# Substitutions in a nanobody designed against a Peptoniphilus cupin protein

The target was a cupin domain-containing protein from Peptoniphilus.

Target sequence: MKNLDEGKIIDIKSFLDYKEGEITNLELANNDGLKLIMMAFDKETGLKPHAAPGDTLLLALEGKAKILVGDNEFIISEGEEIVLIMGIIHNVTSQGKFKMLLILEKEN

Starting nanobody (VHH) sequence: EVKLVESGGGLVQPGGSLRLSCAASGSINDFYLMGWYRQTPGKQRDLVADILFGVITDYGDSVKGRFTISRDNTKNTVYLQMNSLKPEDTAVYYCYGKDANNREYWGQGTQVTVSS

Here is the predicted structure of the unmutated complex.
């Protein structure tokens, strides 16, 4: 783990700030098996439709986002998760300010 | 036909800097992943840096702190700023990208030579 305080109770979303009109991120872990990234979306920001680069767990930490997965539309809120299998076309669009944690499994 | 075209390679002295550019030619698609690999003769291509979603960066251990990847999403162009260059950085540098359908694209490569 990196970029977090160790050995005490923390609120990890406090370690990454929003930036006006942008998406910011903080790398928490990156090894041969997986990448762990926190992302902060200012209002009216998002990721364009794309294929998942590997199996991905998306955990909403704060706020809400709209997620299109194929033809299905979801609203994800704080404390909810979605699993995106490798190759699935999806996007993410913030609904107000939004923070999420990504666990990306790397393909061997 | 979409092609990735590198530029900015060349000869530089140790401690010097170079900036590589890579642009998509042909139809413009959003590449959700763009980056750079490098290869020396007889070895596999190694990750130098990539940028996911235009925001999430990853670096090879040997270049961390010296190289910076950035992307202009309006032009499907990725840049590699290479500072504090060492002879060990001598290689052919290949641009790499994945489009929205996970199709992979490779450039022709550009030579970077770090020598006195």
């Amino acid at each position: 783990m990196k970029n977090l305080d160790e050995g005490k109770i923390i609120d990890i979303k406090s370690f990454l700030d929003y930036k006006e009109g942008e998406i910011t991120n903080l790398e928490l872990a990156n090894n041969d098996g997986l990448k762990l990234i926190m992302m902060a979306f200012d209002k009216e920001t998002g990721l364009k439709p794309h294929a998942a680069p590997g199996d991905t767990l998306l955990l909403a930490l704060e706020g809400k986002a709209k997620i299109l997965v194929g033809d299905n539309e979801f609203i994800i809120s704080e404390g909810e998760e979605i699993v995106l299998i490798m190759g699935i076309i999806h996007n993410v669009t913030s609904q107000g300010k939004f923070k999420m944690l990504l666990i990306l499994e790397k393909e061997n | 036909e979409v092609k990735l075209v590198e530029s900015g390679g060349g000869l530089v002295q140790p401690g010097g800097s170079l900036r590589l550019s890579c642009a998509a030619s042909g139809s413009i698609n959003d590449f959700y992943l763009m980056g750079w690999y490098r290869q020396t003769p007889g070895k596999q291509r190694d990750l130098v840096a990539d940028i996911l979603f235009g925001v999430i960066t990853d670096y090879g251990d040997s270049v961390k702190g010296r190289f910076t990847i950035s992307r202009d999403n309006t032009k499907n162009t990725v840049y590699l700023q290479m500072n504090s260059l060492k002879p060990e950085d001598t290689a052919v540098y290949y641009c790499y990208g994945k489009d929205a359908n996970n199709r992979e694209y490779w450039g022709q490569g550009t030579q970077v030579t770090v020598s006195s």

The site spanned several target strands and adjoining loops. It included a nonpolar patch (Ile37, Met39, Leu47, Leu102 and Leu104), a stretch from Lys48 through His50 to Pro53, and the polar residues Asn25, Asn30 and Lys35. Residues are numbered sequentially along each chain, not by an antibody convention.

All structures and effects on binding described here were computed, and none was measured. Each round applied substitutions to the template, meaning the best binder design up to that point.

## Round 1: Asp30Tyr, Phe53Trp

Asp30Tyr in CDR1 and Phe53Trp in CDR2 together increased predicted affinity. Binder Tyr30 gave up the aspartate's salt bridge to target Lys48, but still lay against that lysine and also reached His50. Binder Trp53 kept the phenylalanine's contacts with target Leu47 and His50, extended to Met39 and Leu102, and hydrogen-bonded to His50. Binder Ala100 also gained contact with that histidine.

An indole offers more nonpolar surface than a phenyl ring, plus an NH donor, which plausibly suited a hydrophobic patch bordered by histidine. Neither substitution was tested alone, and both entered the template.

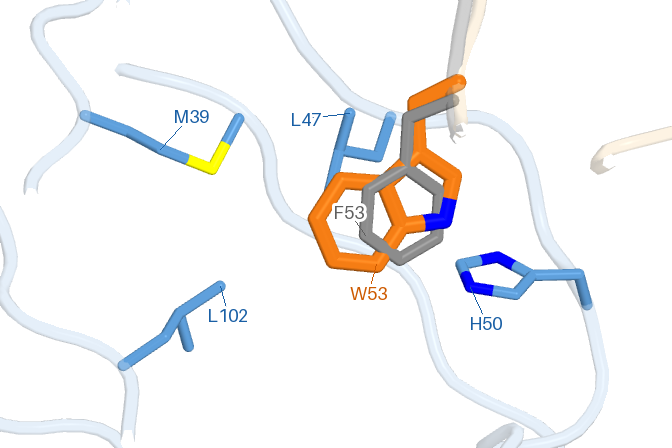
Phe53Trp beside target Met39, Leu47, His50 and Leu102, with the old side chain gray, the new one orange and target residues blue. Dashes in these pictures mark polar contacts in a single prediction; the text follows the consensus of the predictions, so the two can differ.

## Round 2: Tyr30Asp, Ala100Phe, Glu104Asp

The predicted effect of Tyr30Asp, Ala100Phe and Glu104Asp was strongly negative, and the template was retained. The variant could not be placed reliably on the target. In the template, binder Tyr30 and Ala100 both touched target His50, and Ala100 shared a backbone hydrogen bond with target Ala51, whereas binder Glu104 had no consistent partner. Losing the tyrosine ring or crowding that close backbone approach may have been responsible.

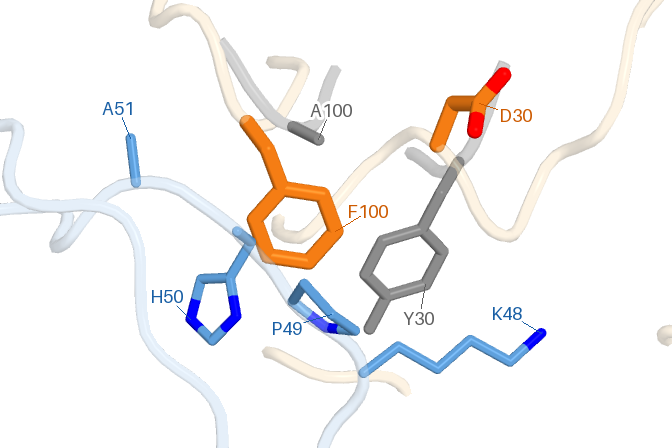
Ala100Phe and Tyr30Asp superimposed on the template's pose, with target Lys48, Pro49, His50 and Ala51.

## Round 3: Tyr30Leu, Leu52Lys, Trp53Tyr

Tyr30Leu, Leu52Lys and Trp53Tyr sharply decreased predicted affinity and were discarded. No dependable binding geometry emerged. Both rings acquired in round 1 had been replaced, and a charge now stood where binder Leu52 had grazed target Leu104. Any of these changes could have worsened the fit to a largely nonpolar surface.

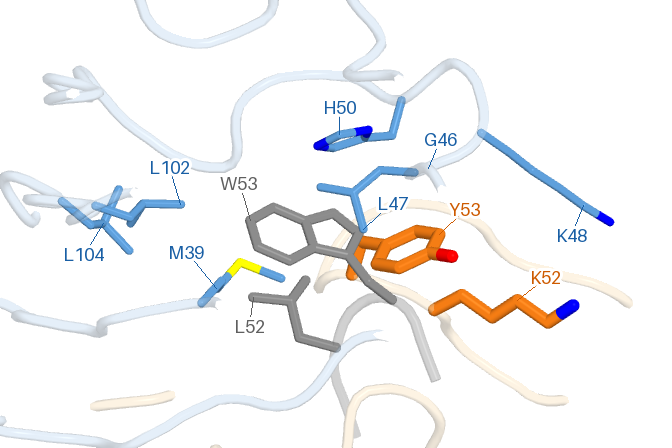
Trp53Tyr and Leu52Lys with target Met39, Leu47, His50, Leu102 and Leu104.

## Round 4: Tyr32Trp, Ala100Ile, Asn102Ser

Combining Tyr32Trp, Ala100Ile and Asn102Ser had a large negative predicted effect, so the template stood. The variant's contacts were uncertain. Previously, binder Tyr32 had rested against target His50 and Pro53, while binder Asn102 contacted target Ala51 and hydrogen-bonded to the backbone of Ala52. The larger residues at binder positions 32 and 100 may have crowded this stretch, and serine may have been too short to keep the hydrogen bond.

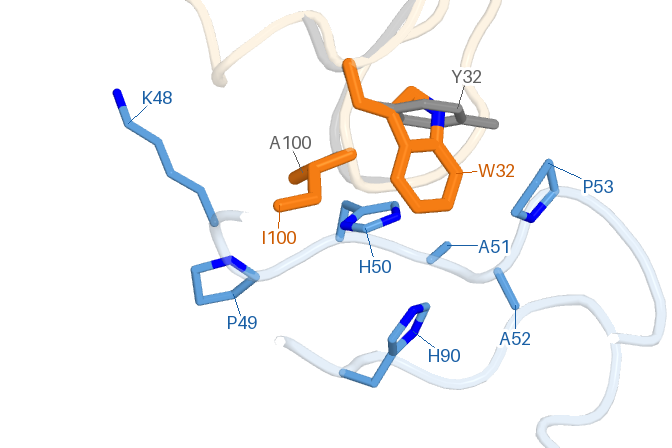
Ala100Ile and Tyr32Trp overlaid on the template's pose, with target residues including His50, Ala51, Ala52 and Pro53.

## Round 5: Tyr30Phe, Leu52Glu, Asp58Glu

With Tyr30Phe, Leu52Glu and Asp58Glu, predicted affinity decreased greatly, and the variant was dropped. Its position on the target was unresolved. The substitutions removed a hydroxyl near target Lys48 and His50, put a carboxylate near target Leu104, and lengthened the acidic side chain that engaged target Asn30 and Lys35. A charge beside leucine was a plausible liability, although its effect was not isolated.

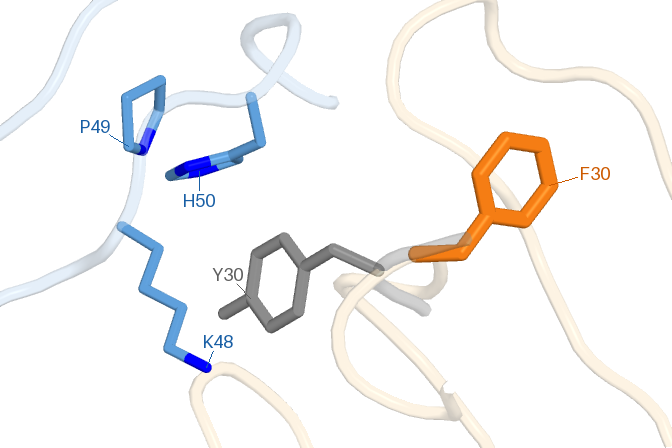
Tyr30Phe superimposed on the template's pose, beside target Lys48, Pro49 and His50.

## Round 6: Tyr30Ser, Trp53Tyr, Ala100Phe

Tyr30Ser, Trp53Tyr and Ala100Phe produced a strongly negative predicted effect and were not kept. No trustworthy complex was obtained. All three original side chains had touched target His50, so shrinking two and enlarging the third may have disrupted the fit around that ring.

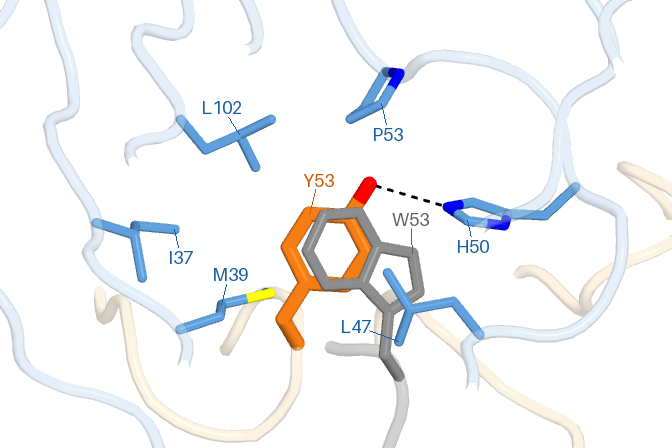
Trp53Tyr with target Ile37, Met39, Leu47, His50, Pro53 and Leu102.

## Round 7: Tyr32Phe, Ile56Leu

Tyr32Phe with Ile56Leu decreased predicted affinity steeply, leaving the template unchanged. Although both substitutions were conservative, the variant had no well-defined placement. Binder Ile56 had lain against target Asn25, Ile37 and Met39. Leucine branches one carbon farther from the backbone and may have fitted these strands poorly, but loss of the binder Tyr32 hydroxyl could also have contributed.

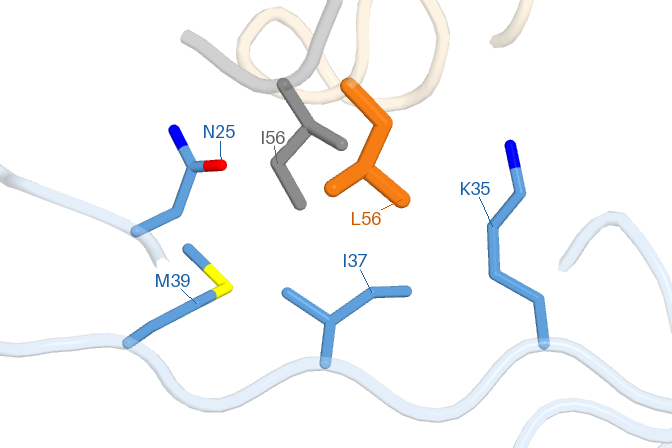
Ile56Leu beside target Asn25, Lys35, Ile37 and Met39.

## Round 8: Leu52Met

Leu52Met left predicted affinity about the same, and the template kept leucine. The leucine had only brushed target Leu104, and methionine made similarly marginal contact with target Pro53 and Leu104. This peripheral position appeared to tolerate another nonpolar side chain without benefiting from it.

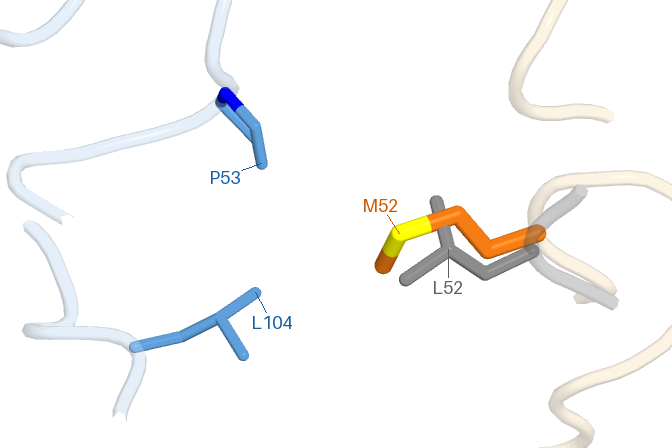
Leu52Met near target Pro53 and Leu104.

## Round 9: Tyr32Phe, Asn101Leu

For Tyr32Phe with Asn101Leu, the predicted effect was negative, and neither was adopted. Binder Phe32 still met target His50 and Pro53, and binder Leu101, like the asparagine, only skimmed target Ala51 and Ile89. The contacts did not explain the decrease.

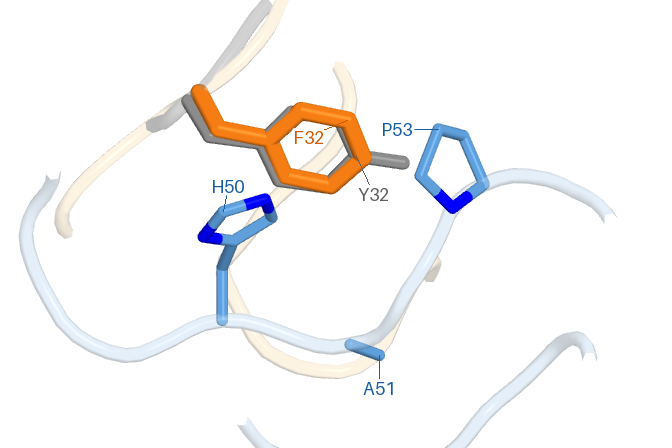
Tyr32Phe beside target His50, Ala51 and Pro53.

## Round 10: Ile56Val

Ile56Val increased predicted affinity and was incorporated into the template. Valine touched the same target residues as isoleucine, namely Asn25, Ile37 and Met39, so no new contact accounted for the gain. Valine retains the β-branching that suits a strand and is one carbon smaller, which may have allowed an easier fit.

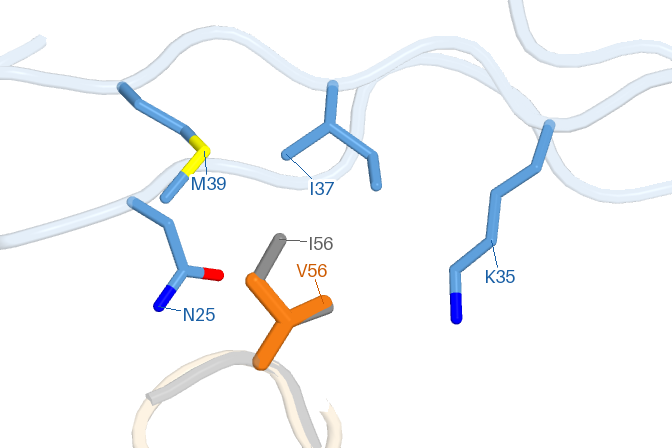
Ile56Val with target Asn25, Lys35, Ile37 and Met39.

## Round 11: Tyr32His, Ala100Pro

Tyr32His and Ala100Pro had a strongly negative predicted effect and were set aside. Binder His32 kept contact with target His50 but lost target Pro53, and binder Tyr30 no longer reached target His50. Binder Pro100 preserved the alanine's contact with target His50 and its backbone hydrogen bond to Ala51. Reduced CDR1 packing was a possible cause, though proline may also have constrained CDR3.

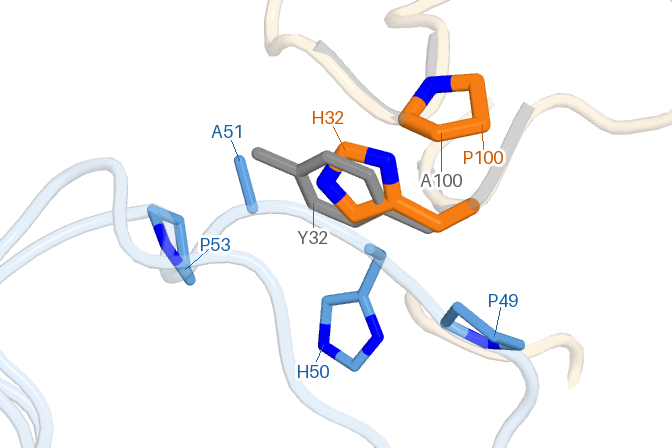
Ala100Pro and Tyr32His near target Pro49, His50, Ala51 and Pro53.

## Round 12: Val56Ser, Asn102Trp

After Val56Ser and Asn102Trp, predicted affinity decreased markedly, and the template was retained. The modelled complex was too uncertain to assign contacts. Serine offered less nonpolar surface to target Ile37 and Met39, while the bulky tryptophan may not have reproduced the asparagine's hydrogen bond to the target Ala52 backbone.

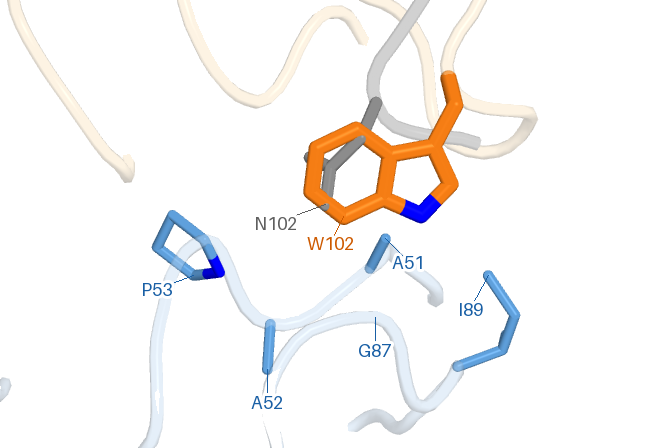
Asn102Trp with target Ala51, Ala52, Pro53, Gly87 and Ile89.

## Round 13: Tyr30Gln, Tyr32Glu

Tyr30Gln and Tyr32Glu caused a large decrease in predicted affinity and were rejected. The variant lacked a reliable orientation. Between them, the two tyrosines had covered target Lys48, His50 and Pro53, and flexible polar side chains were probably poor replacements for their flat rings.

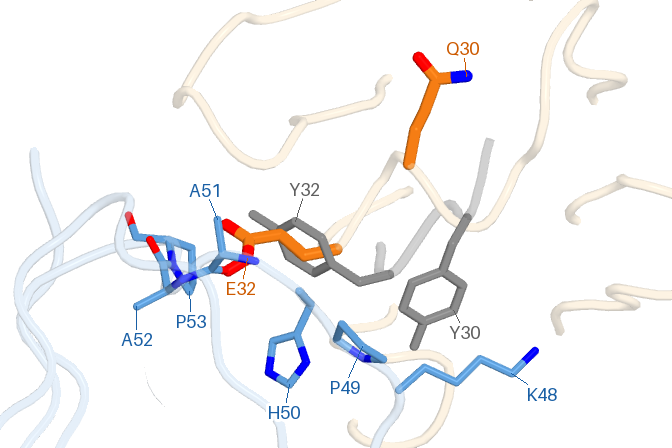
Tyr32Glu and Tyr30Gln alongside target residues Lys48 through Pro53.

## Round 14: Asn29Ser

The predicted effect of Asn29Ser was essentially neutral, and the template kept asparagine. Neither side chain at this CDR1 position contacted the target consistently, in keeping with that result.

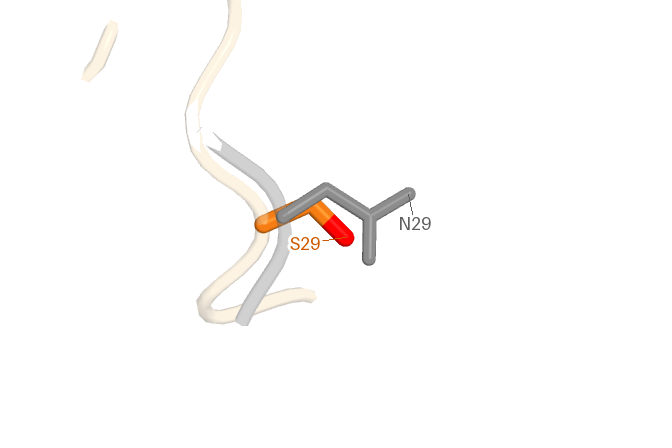
Asn29Ser, with no target residue near enough to be drawn.

## Round 15: Val55Gly, Val56Trp, Asp58Glu

Val55Gly, Val56Trp and Asp58Glu greatly decreased predicted affinity, and the template stood. The variant's binding mode was undetermined. Binder Val55 had touched target Ile23 and formed a backbone hydrogen bond to target Asn25. Glycine may have loosened this segment, and tryptophan was probably too large for the space that binder Val56 had occupied.

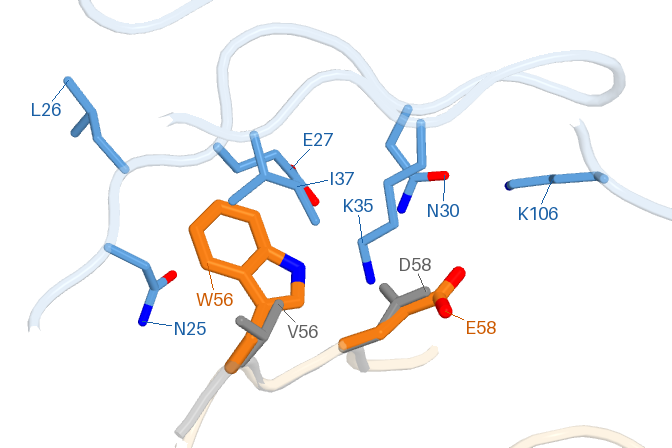
Val56Trp and Asp58Glu overlaid on the template's pose, with target residues including Asn25, Glu27, Asn30, Lys35 and Ile37.

## Round 16: Thr57Ile, Asp58Glu, Asn101Trp

Thr57Ile, Asp58Glu and Asn101Trp had a positive predicted effect, and all three entered the template. Binder Glu58 kept the hydrogen bond to target Asn30 and the salt bridge to Lys35 but, unlike aspartate, was not close to target Glu27. Binder Ile57 lost the threonine's faint contact with target Lys35, and binder Trp101 only grazed target Ala51 and Ile89, as asparagine had.

Relief of charge repulsion may have helped, but no single substitution could be credited. The result suggested that the losses in rounds 5 and 15 owed more to the substitutions accompanying Asp58Glu.

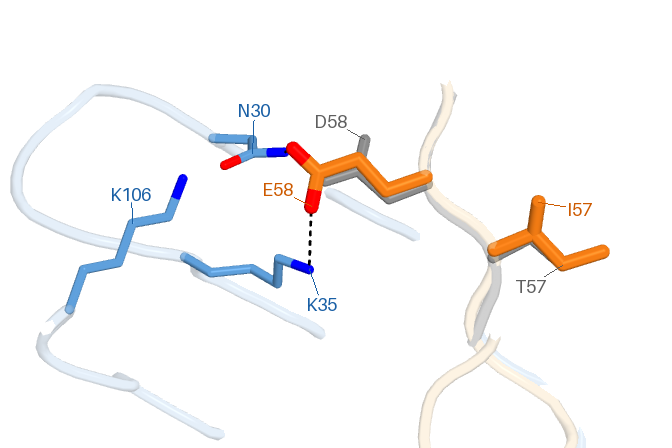
Asp58Glu and Thr57Ile near target Asn30, Lys35 and Lys106.

## Round 17: Val56Asn

Val56Asn sharply decreased predicted affinity and was not carried forward. Valine had rested against target Asn25 and Ile37 in the current template, whereas the variant could not be positioned with confidence. This single substitution supported the inference that the position needed a nonpolar, β-branched residue, consistent also with the losses in variants carrying leucine, serine or tryptophan there.

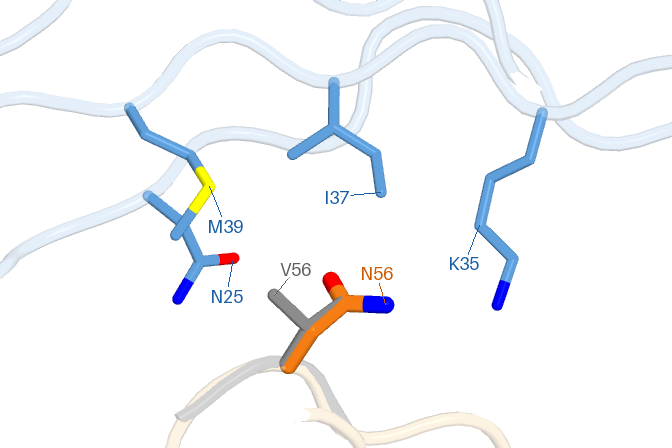
Val56Asn superimposed on the template's pose, with target Asn25, Lys35, Ile37 and Met39.

## Round 18: Tyr32Phe, Leu52Gln

For Tyr32Phe with Leu52Gln, the predicted effect was strongly negative, and the template was kept. The binder shifted on the target, and its Gln52 hydrogen-bonded to target Lys35 in place of the leucine's light contact with Leu104. Binder Phe32 retained target His50 but lost Pro53, and binder Asn102 no longer lay against target Ala51. The new hydrogen bond apparently did not compensate for the lost packing.

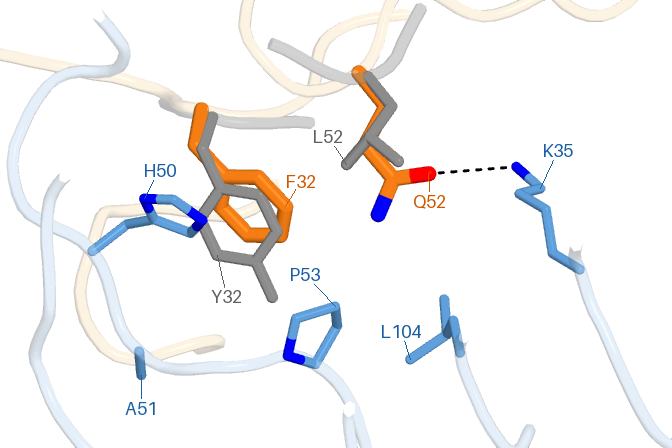
Tyr32Phe and Leu52Gln with target Lys35, His50, Ala51, Pro53 and Leu104.

## Final design

The best design arose in round 16 and carried Asp30Tyr, Phe53Trp, Ile56Val, Thr57Ile, Asp58Glu and Asn101Trp. Its predicted affinity was far higher than that of the starting nanobody, although confidence in the modelled interface was only moderate.

Final sequence: EVKLVESGGGLVQPGGSLRLSCAASGSINYFYLMGWYRQTPGKQRDLVADILWGVVIEYGDSVKGRFTISRDNTKNTVYLQMNSLKPEDTAVYYCYGKDAWNREYWGQGTQVTVSS

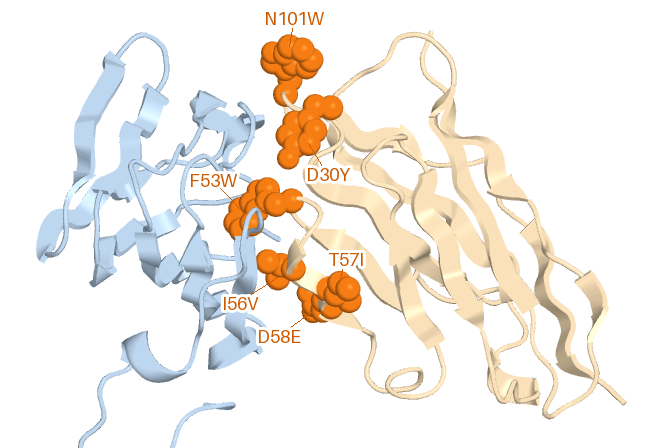
The final complex, with the target pale blue, the binder pale orange and side chains differing from the start as orange spheres.

## What the predictions favored

The predictions favored aromatic binder residues around target His50: Tyr30 toward target Lys48, Tyr32 toward target Pro53, and Trp53 against target Met39, Leu47 and Leu102. In CDR3, a small Ala100 and a hydrogen-bonding Asn102 engaged the target backbone at Ala51 and Ala52. These preferences were inferred from combined substitutions.

The most direct evidence concerned binder position 56, where compact, nonpolar valine was favored against target Asn25 and Ile37. Nearby, binder Val55 supplied a backbone hydrogen bond to target Asn25, and an acidic residue at binder position 58 paired with target Asn30 and Lys35. Binder positions 29, 57 and 101 made little direct contact.

Changes to avoid in the binder, according to the predictions, included polar or bulky residues at 56. Less certainly, they included replacement of the three aromatics, larger residues at 100, loss of Asn102, and charged or polar residues at 52.